Researcher: The target is a bacterial adenine-specific DNA methyltransferase, possibly just one domain of it. Its site combines a helical face with an exposed strand and nearby loops.

Target: MRDASPLRYPGGKWRIAPFFERVLLLNRLAGSDYFEPYAGGASLALSLLLANRVTEIYLNDLDPAVHAFWYVVLMRNKDLRELIESTAVTPEEWIRQKEIYKKGRSAGMLAFGFATFFLNRTNHSGIMNGGMIGGKAQEGTWKLDARFNKPELLRRIKRIGSYKKRVHLSQLDAIDFLNHTKPSRDSLVYLDPPYYNAGAKLYLNAYGPGDHAAVRNAVRQLDAPWIISYDDVPEIRTLYRPVRSRRLRLLHTARSLRLGREVLFFSSRLRIPVYR

Starting minibinder, 72 residues: MWRAIREALREYARDPSARVYNVEDAVMELREERPDYHYLRLRLSDGDVVEVFAIRDEKGRLWFLLIIPDDD

Predicted complex (target, then binder):
């Protein structure tokens, strides 16, 4: 298995695709439509789509940069691929792309989408949130291209472009997205909202407790079956009680590397493996 | 492969937040082999069922996705 997404995404959500495939089969939802209100890198959605486990995917993200990247992948695929081929991965280019990124949509959708992608592939870690202080030590020039394998990225982008008619993009608040699309009983909704403890008040766009409660209330109103993932913390456990849950762990071989503690909550209508 | 999975379960069981399992007594109830991953259903000594997905990435590295029973 490999990540189908051209964006770097912490936590490797594409690796949970096998579980989602089993849930889809168990619930007779194979080949149904699939909705992600917090699409981000869309690794899970793309894994399901490209394996033909779902028919159409609905990707929503309020982040203008994330939306611009996916727009360019779908609507400007050739232009994006030409930029990737022709753009040198150098510190000078990094500075230029950072300035374009700061301009946002005023730079134009192609330029903004490409800058988002370039910085995502060249920055030390998840950088788009602005939480990375320029005080972190730099490893030198070889780190800039460590995550920028052009042939592989071009292949992923070209493949995603061939699925354009089965991918639906929006830039809405997640709850507005659900209200506008009204996912049917014969579809699956997966929500990966901001984690409760994800540096929650480092900067302005973090969710507070009221925002998490609003998401909880919104999923209660869905006709569609749903799955939601969070960091495994008492506040989220309390908020979702008594919704059924499973703990999720992703481990890298016997080296005991763990990617964090997560919990999945499941709408009452989803069949999941019975324990005890 | 089962030794690697048992080792992963032992490592999980050392987590302070994990429920205590006797992972040495785990019984494989179901195994499905797929080209890109293996699925296993393991019954633990307390009767709980853990789903294990053994996933090989494009570099040949193994990842284990564990879906673990929770308290209601």
């Amino acid at each position: 298995m490999r990540d189908a997404s051209p964006l770097r995404y912490p936590g490797g959500k594409w690796r949970i695709a096998p579980f989602f495939e089993r849930v889809l089969l168990l619930n007779r939802l194979a080949g149904s439509d699939y909705f992600e209100p917090y699409a981000g890198g869309a690794s899970l959605a793309l894994s399901l789509l490209l394996a033909n486990r779902v028919t159409e995917i609905y990707l929503n993200d309020l982040d203008p940069a994330v939306h611009a990247f996916w727009y360019v992948v779908l609507m400007r695929n050739k232009d994006l691929r030409e930029l990737i081929e022709s753009t040198a991965v150098t510190p000078e280019e990094w500075i230029r792309q950072k300035e374009i990124y700061k301009k946002g949509r005023s730079a134009g959708m192609l330029a903004f989408g490409f800058a988002t992608f370039f910085l995502n592939r060249t920055n030390h870690s998840g950088i788009m949130n602005g939480g990375m202080i320029g005080g972190k030590a730099q490893e030198g020039t070889w780190k800039l291209d460590a995550r920028f394998n052009k042939p592989e990225l071009l292949r992923r982008i070209k493949r995603i472009g061939s699925y354009k008619k089965r991918v639906h993009l929006s830039q809405l608040d997640a709850i507005d997205f659900l209200n506008h699309t009204k996912p049917s009983r014969d579809s699956l909704v997966y929500l990966d909202p901001p984690y409760y403890n994800a540096g929650a008040k480092l900067y302005l766009n973090a969710y507070g407790p009221g925002d998490h409660a609003a998401v909880r209330n919104a999923v209660r109103q869905l006709d569609a079956p749903w799955i939601i993932s969070y960091d495994d913390v008492p506040e989220i456990r309390t908020l979702y009680r008594p919704v059924r849950s499973r703990r999720l762990r992703l481990l890298h071989t016997a080296r005991s590397l763990r990617l964090g503690r997560e919990v999945l909550f499941f709408s009452s209508r989803l069949r999941i493996p019975v324990y005890r | 492969m089962w030794r690697a999975i048992r080792e992963a379960l032992r490592e999980y069981a050392r987590d302070p937040s994990a429920r205590v399992y006797n992972v040495e007594d785990a019984v494989m109830e179901l195994r499905e082999e797929r080209p890109d991953y293996h699925y296993l259903r393991l019954r633990l000594s307390d009767g709980d069922v853990v789903e294990v997905f053994a996933i090989r990435d494009e570099k040949g590295r193994l990842w284990f996705l564990l879906i673990i029973p929770d308290d209601d």

Modeller: All structures and outcomes here are computed, not measured. Initially, the binder's last strand pairs with the target backbone at R247, R249 and L251, while binder F53 rests against a target helix.

Researcher: Which way do the mutations R34G and E58D shift affinity?

Modeller: Downward in the prediction, so the start remains the working design. G34 removes a repulsion with target R53, and loop residue D58 keeps its backbone bond to target M1 while adding a salt bridge to target R2. These contacts don't explain the loss, though glycine may loosen the binder's second strand.

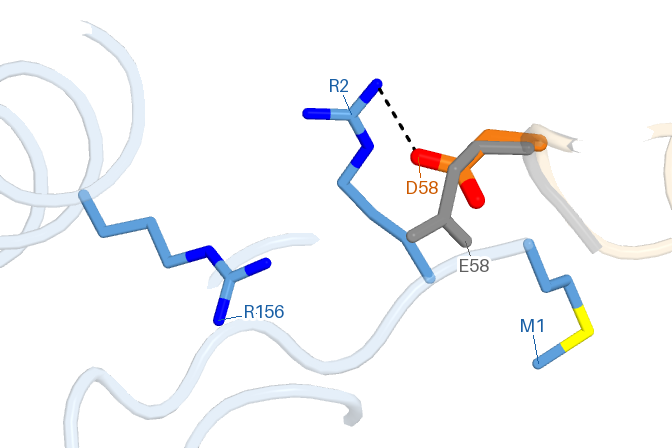
E58D near target M1, R2 and R156, with the old side chain gray, the new one orange and target residues blue. Only one of the repeated predictions is pictured each time, with dashes for its possible hydrogen bonds; the text counts only contacts that most of the models share.

Researcher: How do L65K and I67L affect the bound state?

Modeller: It is predicted to be greatly destabilised, and both are dropped. The original last-strand residues touch target I16, F19 and L248, whereas the variant has no reliable placement. Burying lysine in that hydrophobic patch is a plausible cause.

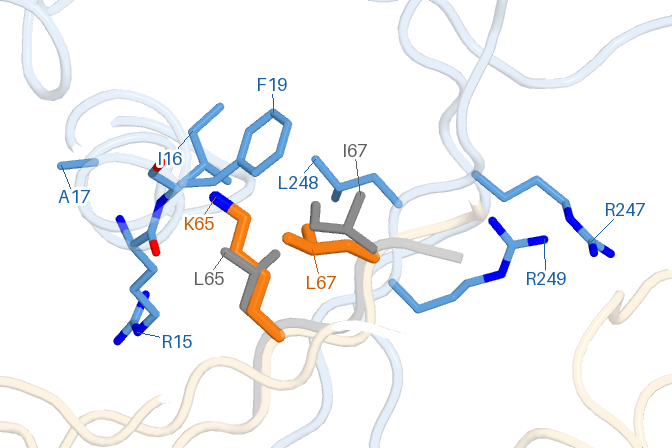
L65K and I67L overlaid on the earlier pose, near target I16, F19 and L248.

Researcher: Would binding suffer with Y21T and D70L?

Modeller: No, it is expected to hold about steady, and the working design stays. Binder position 21 loses only a glancing contact. L70 gives up salt bridges to target R237 and R247 but lies against both, so packing may offset the lost attraction.

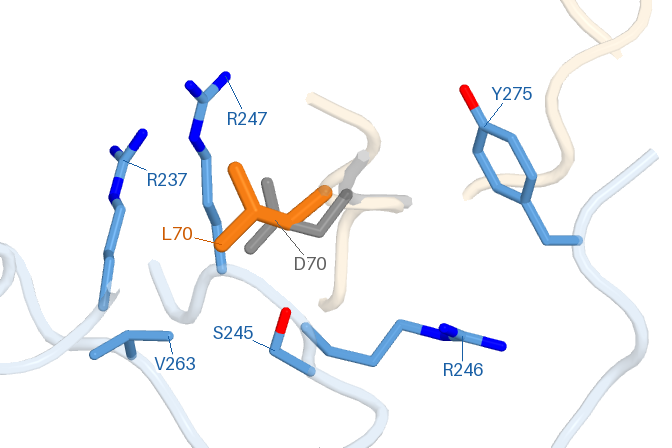
D70L beside target R237, S245, R246 and R247.

Researcher: Where do E11L and D15E move affinity?

Modeller: Predicted affinity rises, and both are kept. In the binder helix, L11 trades a hydrogen bond to target S256 for hydrophobic contact with target L251. E15 forms a salt bridge with target R249 in place of R258 and R261. Either change could help.

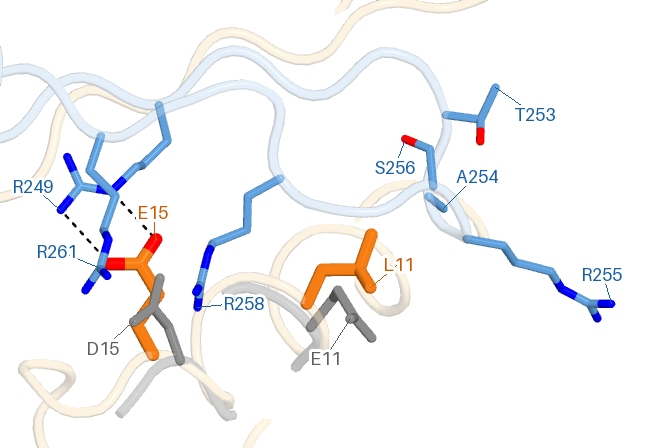
E11L and D15E near target R249, S256, R258 and R261.

Researcher: What do R34K and F53Y do to the bound state?

Modeller: The modelled complex is stabilised, so both carry forward. Binder position 34 has no lasting contact before or after. On the fourth strand, Y53 keeps its ring against target P18 and F19 and adds a hydrogen bond to target R22, the likelier source of the gain.

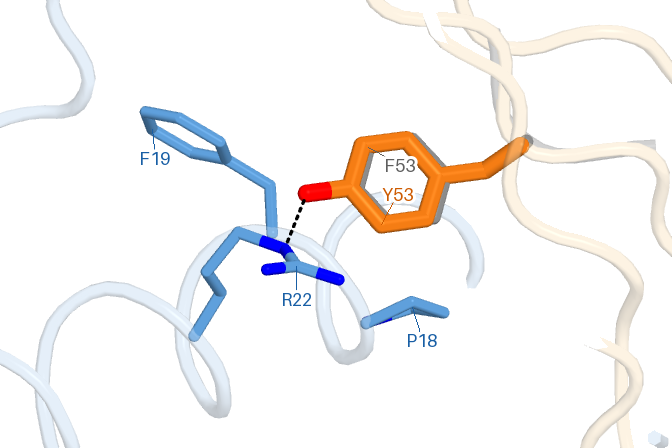
F53Y beside target P18, F19 and R22.

Researcher: Would R41V and F64W hurt binding?

Modeller: No, predicted binding improves, and both join the working design. V41 loses a hydrogen bond to target Y275 but still touches it, and no longer repels target R22. W64 keeps the strand pairing and lies on target L251 instead of T253. Binder W2 and I5 also reach target L257. Charge relief and hydrophobic packing may both contribute.

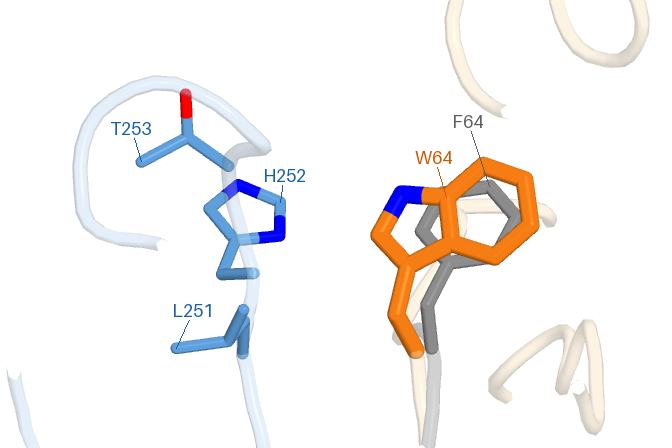
F64W beside target L251, H252 and T253.

Researcher: Which direction does affinity take with K34R and W64F?

Modeller: Sharply downward, by prediction, so neither stays. R34 pairs with target E21 but approaches the like-charged target R53. F64 returns to target T253, and binder W2 and I5 leave target L257, suggesting that the larger ring helps position the binder helix.

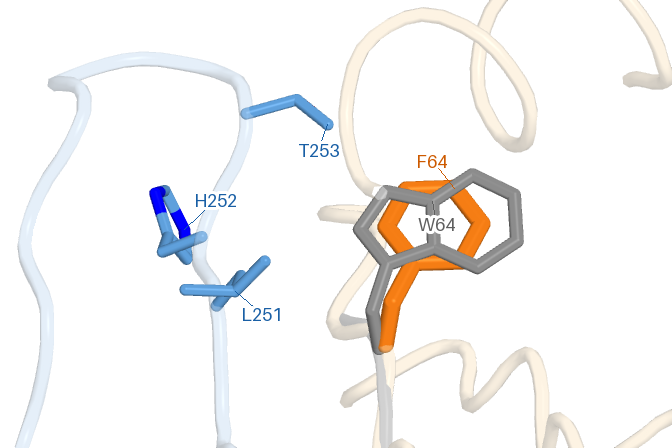
W64F beside target L251, H252 and T253.

Researcher: How does the complex respond to I67L and I68E?

Modeller: It is computed to be far less stable, and both are discarded. L67 still touches target F19 but exchanges R246 for L248. E68 keeps its backbone pairing with target R247 yet stops packing against it, and the binder helix loses target L257. Strand-favoring isoleucines may matter more here than an acid near arginines.

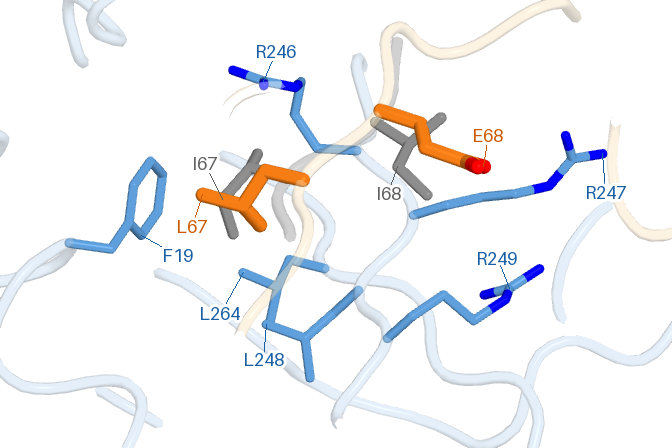
I67L and I68E near target F19, R246, R247 and L248.

Researcher: Would binding suffer from M1I and D72G?

Modeller: Yes, severely in the prediction, with no dependable bound arrangement, so both are rejected. Binder M1 only grazes target R247 and binder D72 has no steady partner, so the contacts leave this unexplained.

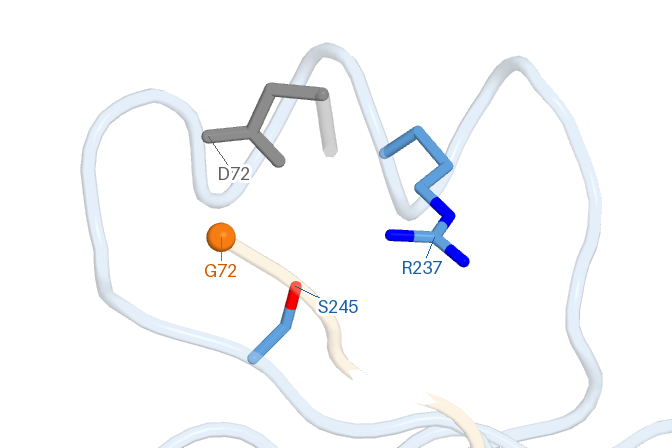
D72G overlaid on the earlier pose, near target R237 and S245.

Researcher: Which way do I67Y and I68Y push affinity?

Modeller: Predicted affinity falls steeply, and the isoleucines stay. They fit against target F19, R246 and R247, while the variant cannot be placed with confidence. The rings may be too bulky there.

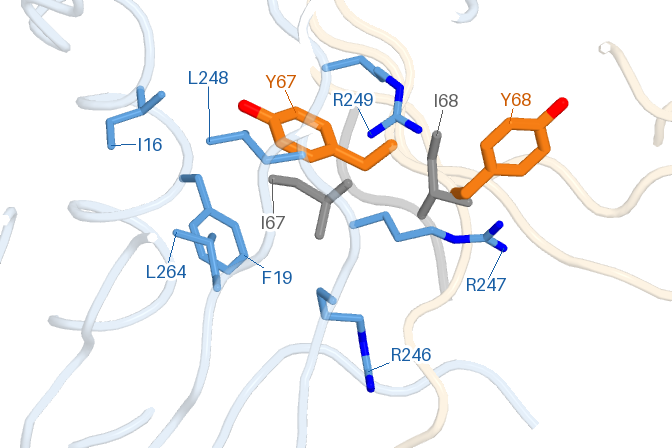
I67Y and I68Y overlaid on the earlier pose, near target F19, R246 and R247.

Researcher: What is the impact of Y53W and W63Y on the bound state?

Modeller: Strong predicted destabilisation, so neither is kept. W53 still covers the target helix but lacks the hydrogen bond to target R22. The smaller Y63 retains target R15 and H252 but loses L251, and binder L62 loses its backbone bond to target H252. Either mutation could be responsible.

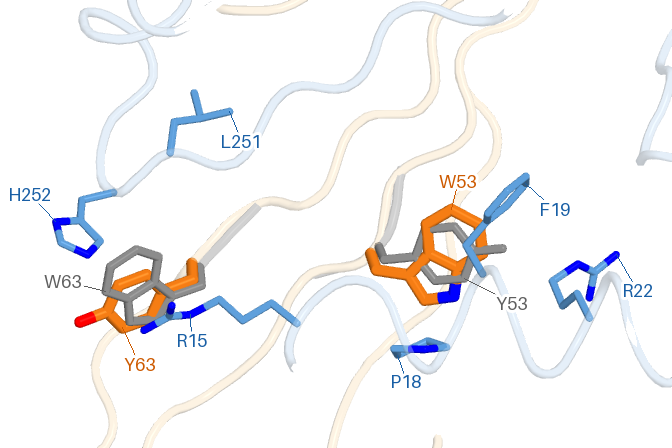
Y53W and W63Y near target R15, F19, R22, L251 and H252.

Researcher: Would Y53F and W64F cost any binding?

Modeller: Yes, a great deal as modelled, and the working design is unchanged. The hydrogen bond to target R22 goes, as do position 64's ring contact with target L251 and the binder helix's contact with target L257. This round and the earlier one containing W64F both fare badly, which points to tryptophan without isolating it.

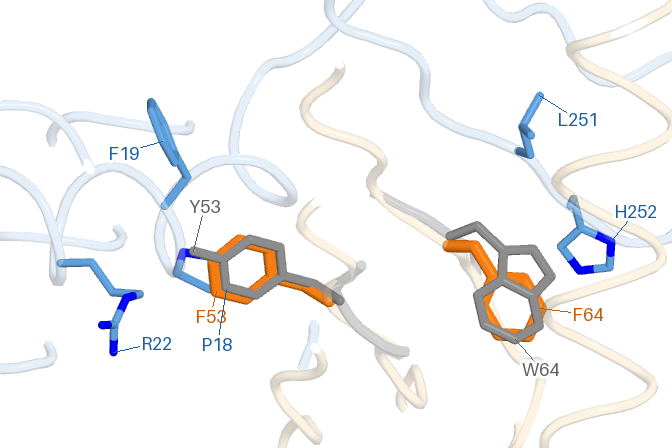
Y53F and W64F near target P18, F19, R22 and L251.

Researcher: How does affinity shift with R43Y and D70T?

Modeller: It is expected to drop heavily, with no trustworthy pose, so both are set aside. Binder R43 only brushes target Y275 and R276, while D70 bonds to target R237 and S245. Threonine cannot form the salt bridge, but leucine is tolerated there in an earlier round, so lost charge is an incomplete explanation.

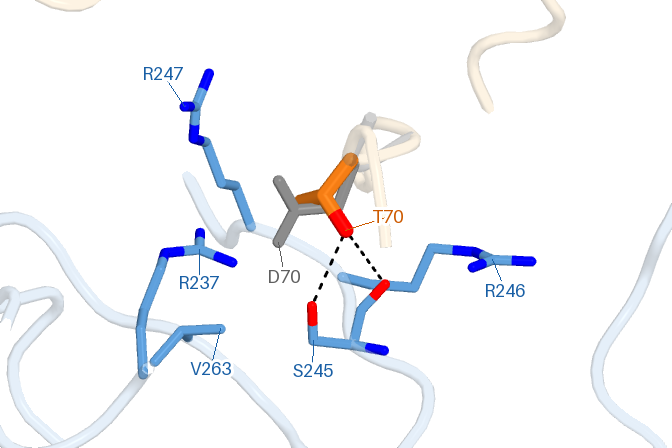
D70T near target R237, S245 and R247.

Researcher: What happens to the bound state with Y53R and D57T?

Modeller: It is predicted to be much less stable, with no reliable placement, so neither is retained. Binder D57 scarcely reaches target M1, whereas Y53 covers target P18 and F19. Arginine would remove that ring and put positive charge near target R22, a likely penalty.

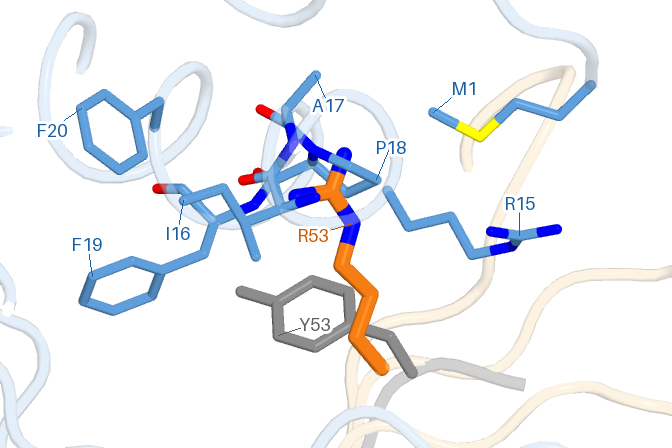
Y53R overlaid on the earlier pose, near target R15, P18 and F19.

Researcher: Would R43Y and D70E weaken binding?

Modeller: Yes, greatly in the prediction, and neither is adopted. Y43 hardly meets the target. E70 bridges to target R237 and R247 but loses the hydrogen bond to S245. R43Y, shared with the D70T round, is a suspect, perhaps disturbing the binder's third strand, though neither round isolates it.

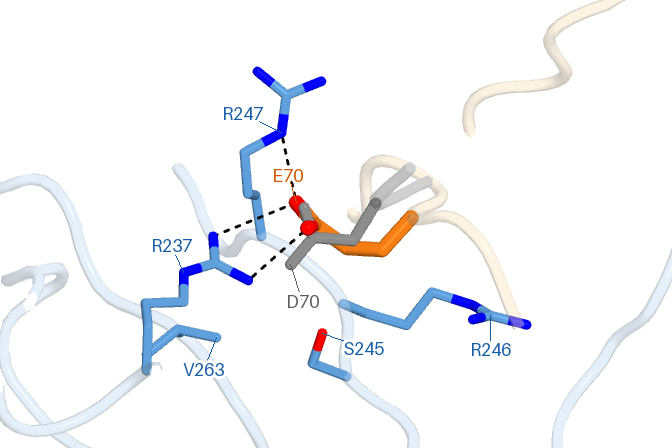
D70E near target R237, S245 and R247.

Researcher: In which direction do R31K and L62Y move affinity?

Modeller: Predicted affinity is far lower, and both are left out. K31 skims target Y275 much as arginine does. Y62 loses the backbone bond to target H252 and makes only faint contact. Binder Y12 gains target R247 and R249, but W2 and I5 lose target L257, suggesting an unfavorable shift of the binder helix.

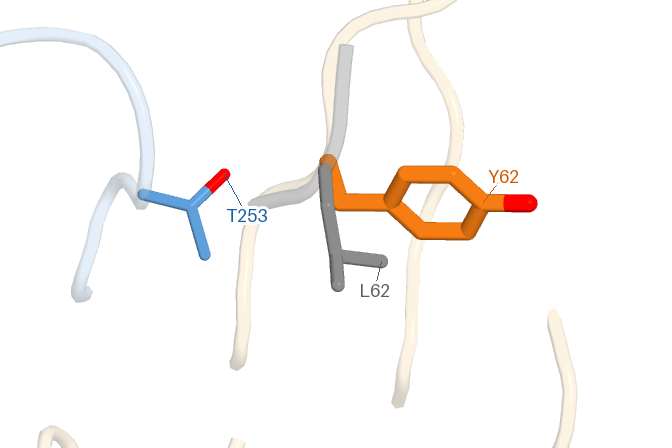
L62Y beside target T253.

Researcher: Which design is best overall?

Modeller: The one carrying E11L, D15E, R34K, R41V, F53Y and F64W, predicted to bind far better than the start: MWRAIREALRLYAREPSARVYNVEDAVMELREEKPDYHYLVLRLSDGDVVEVYAIRDEKGRLWWLLIIPDDD

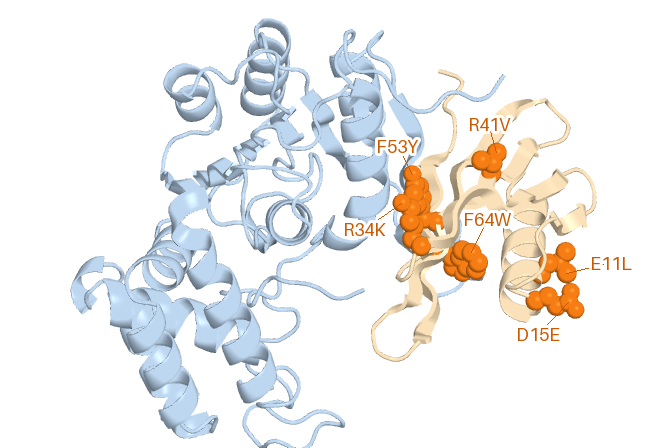
The final complex, with the target pale blue, the binder pale orange and side chains that differ from the start as orange spheres.

Researcher: What does this target want from a binder?

Modeller: The predictions favor a strand paired with target R247, R249 and L251, carrying tryptophans at binder positions 63 and 64, leucine at 62 and 65, and isoleucine at 67 and 68. They favor tyrosine at 53 for both packing and hydrogen bonding, a small neutral residue at 41, and a helix that reaches target L257. Aspartate at 70 suits target R237, though its charge may be dispensable. They disfavor charge at 65, 68 or 53, tyrosines at 43, 62, 67 and 68, and smaller rings at 63 and 64. Because the mutations come in pairs, each single-position preference remains an inference.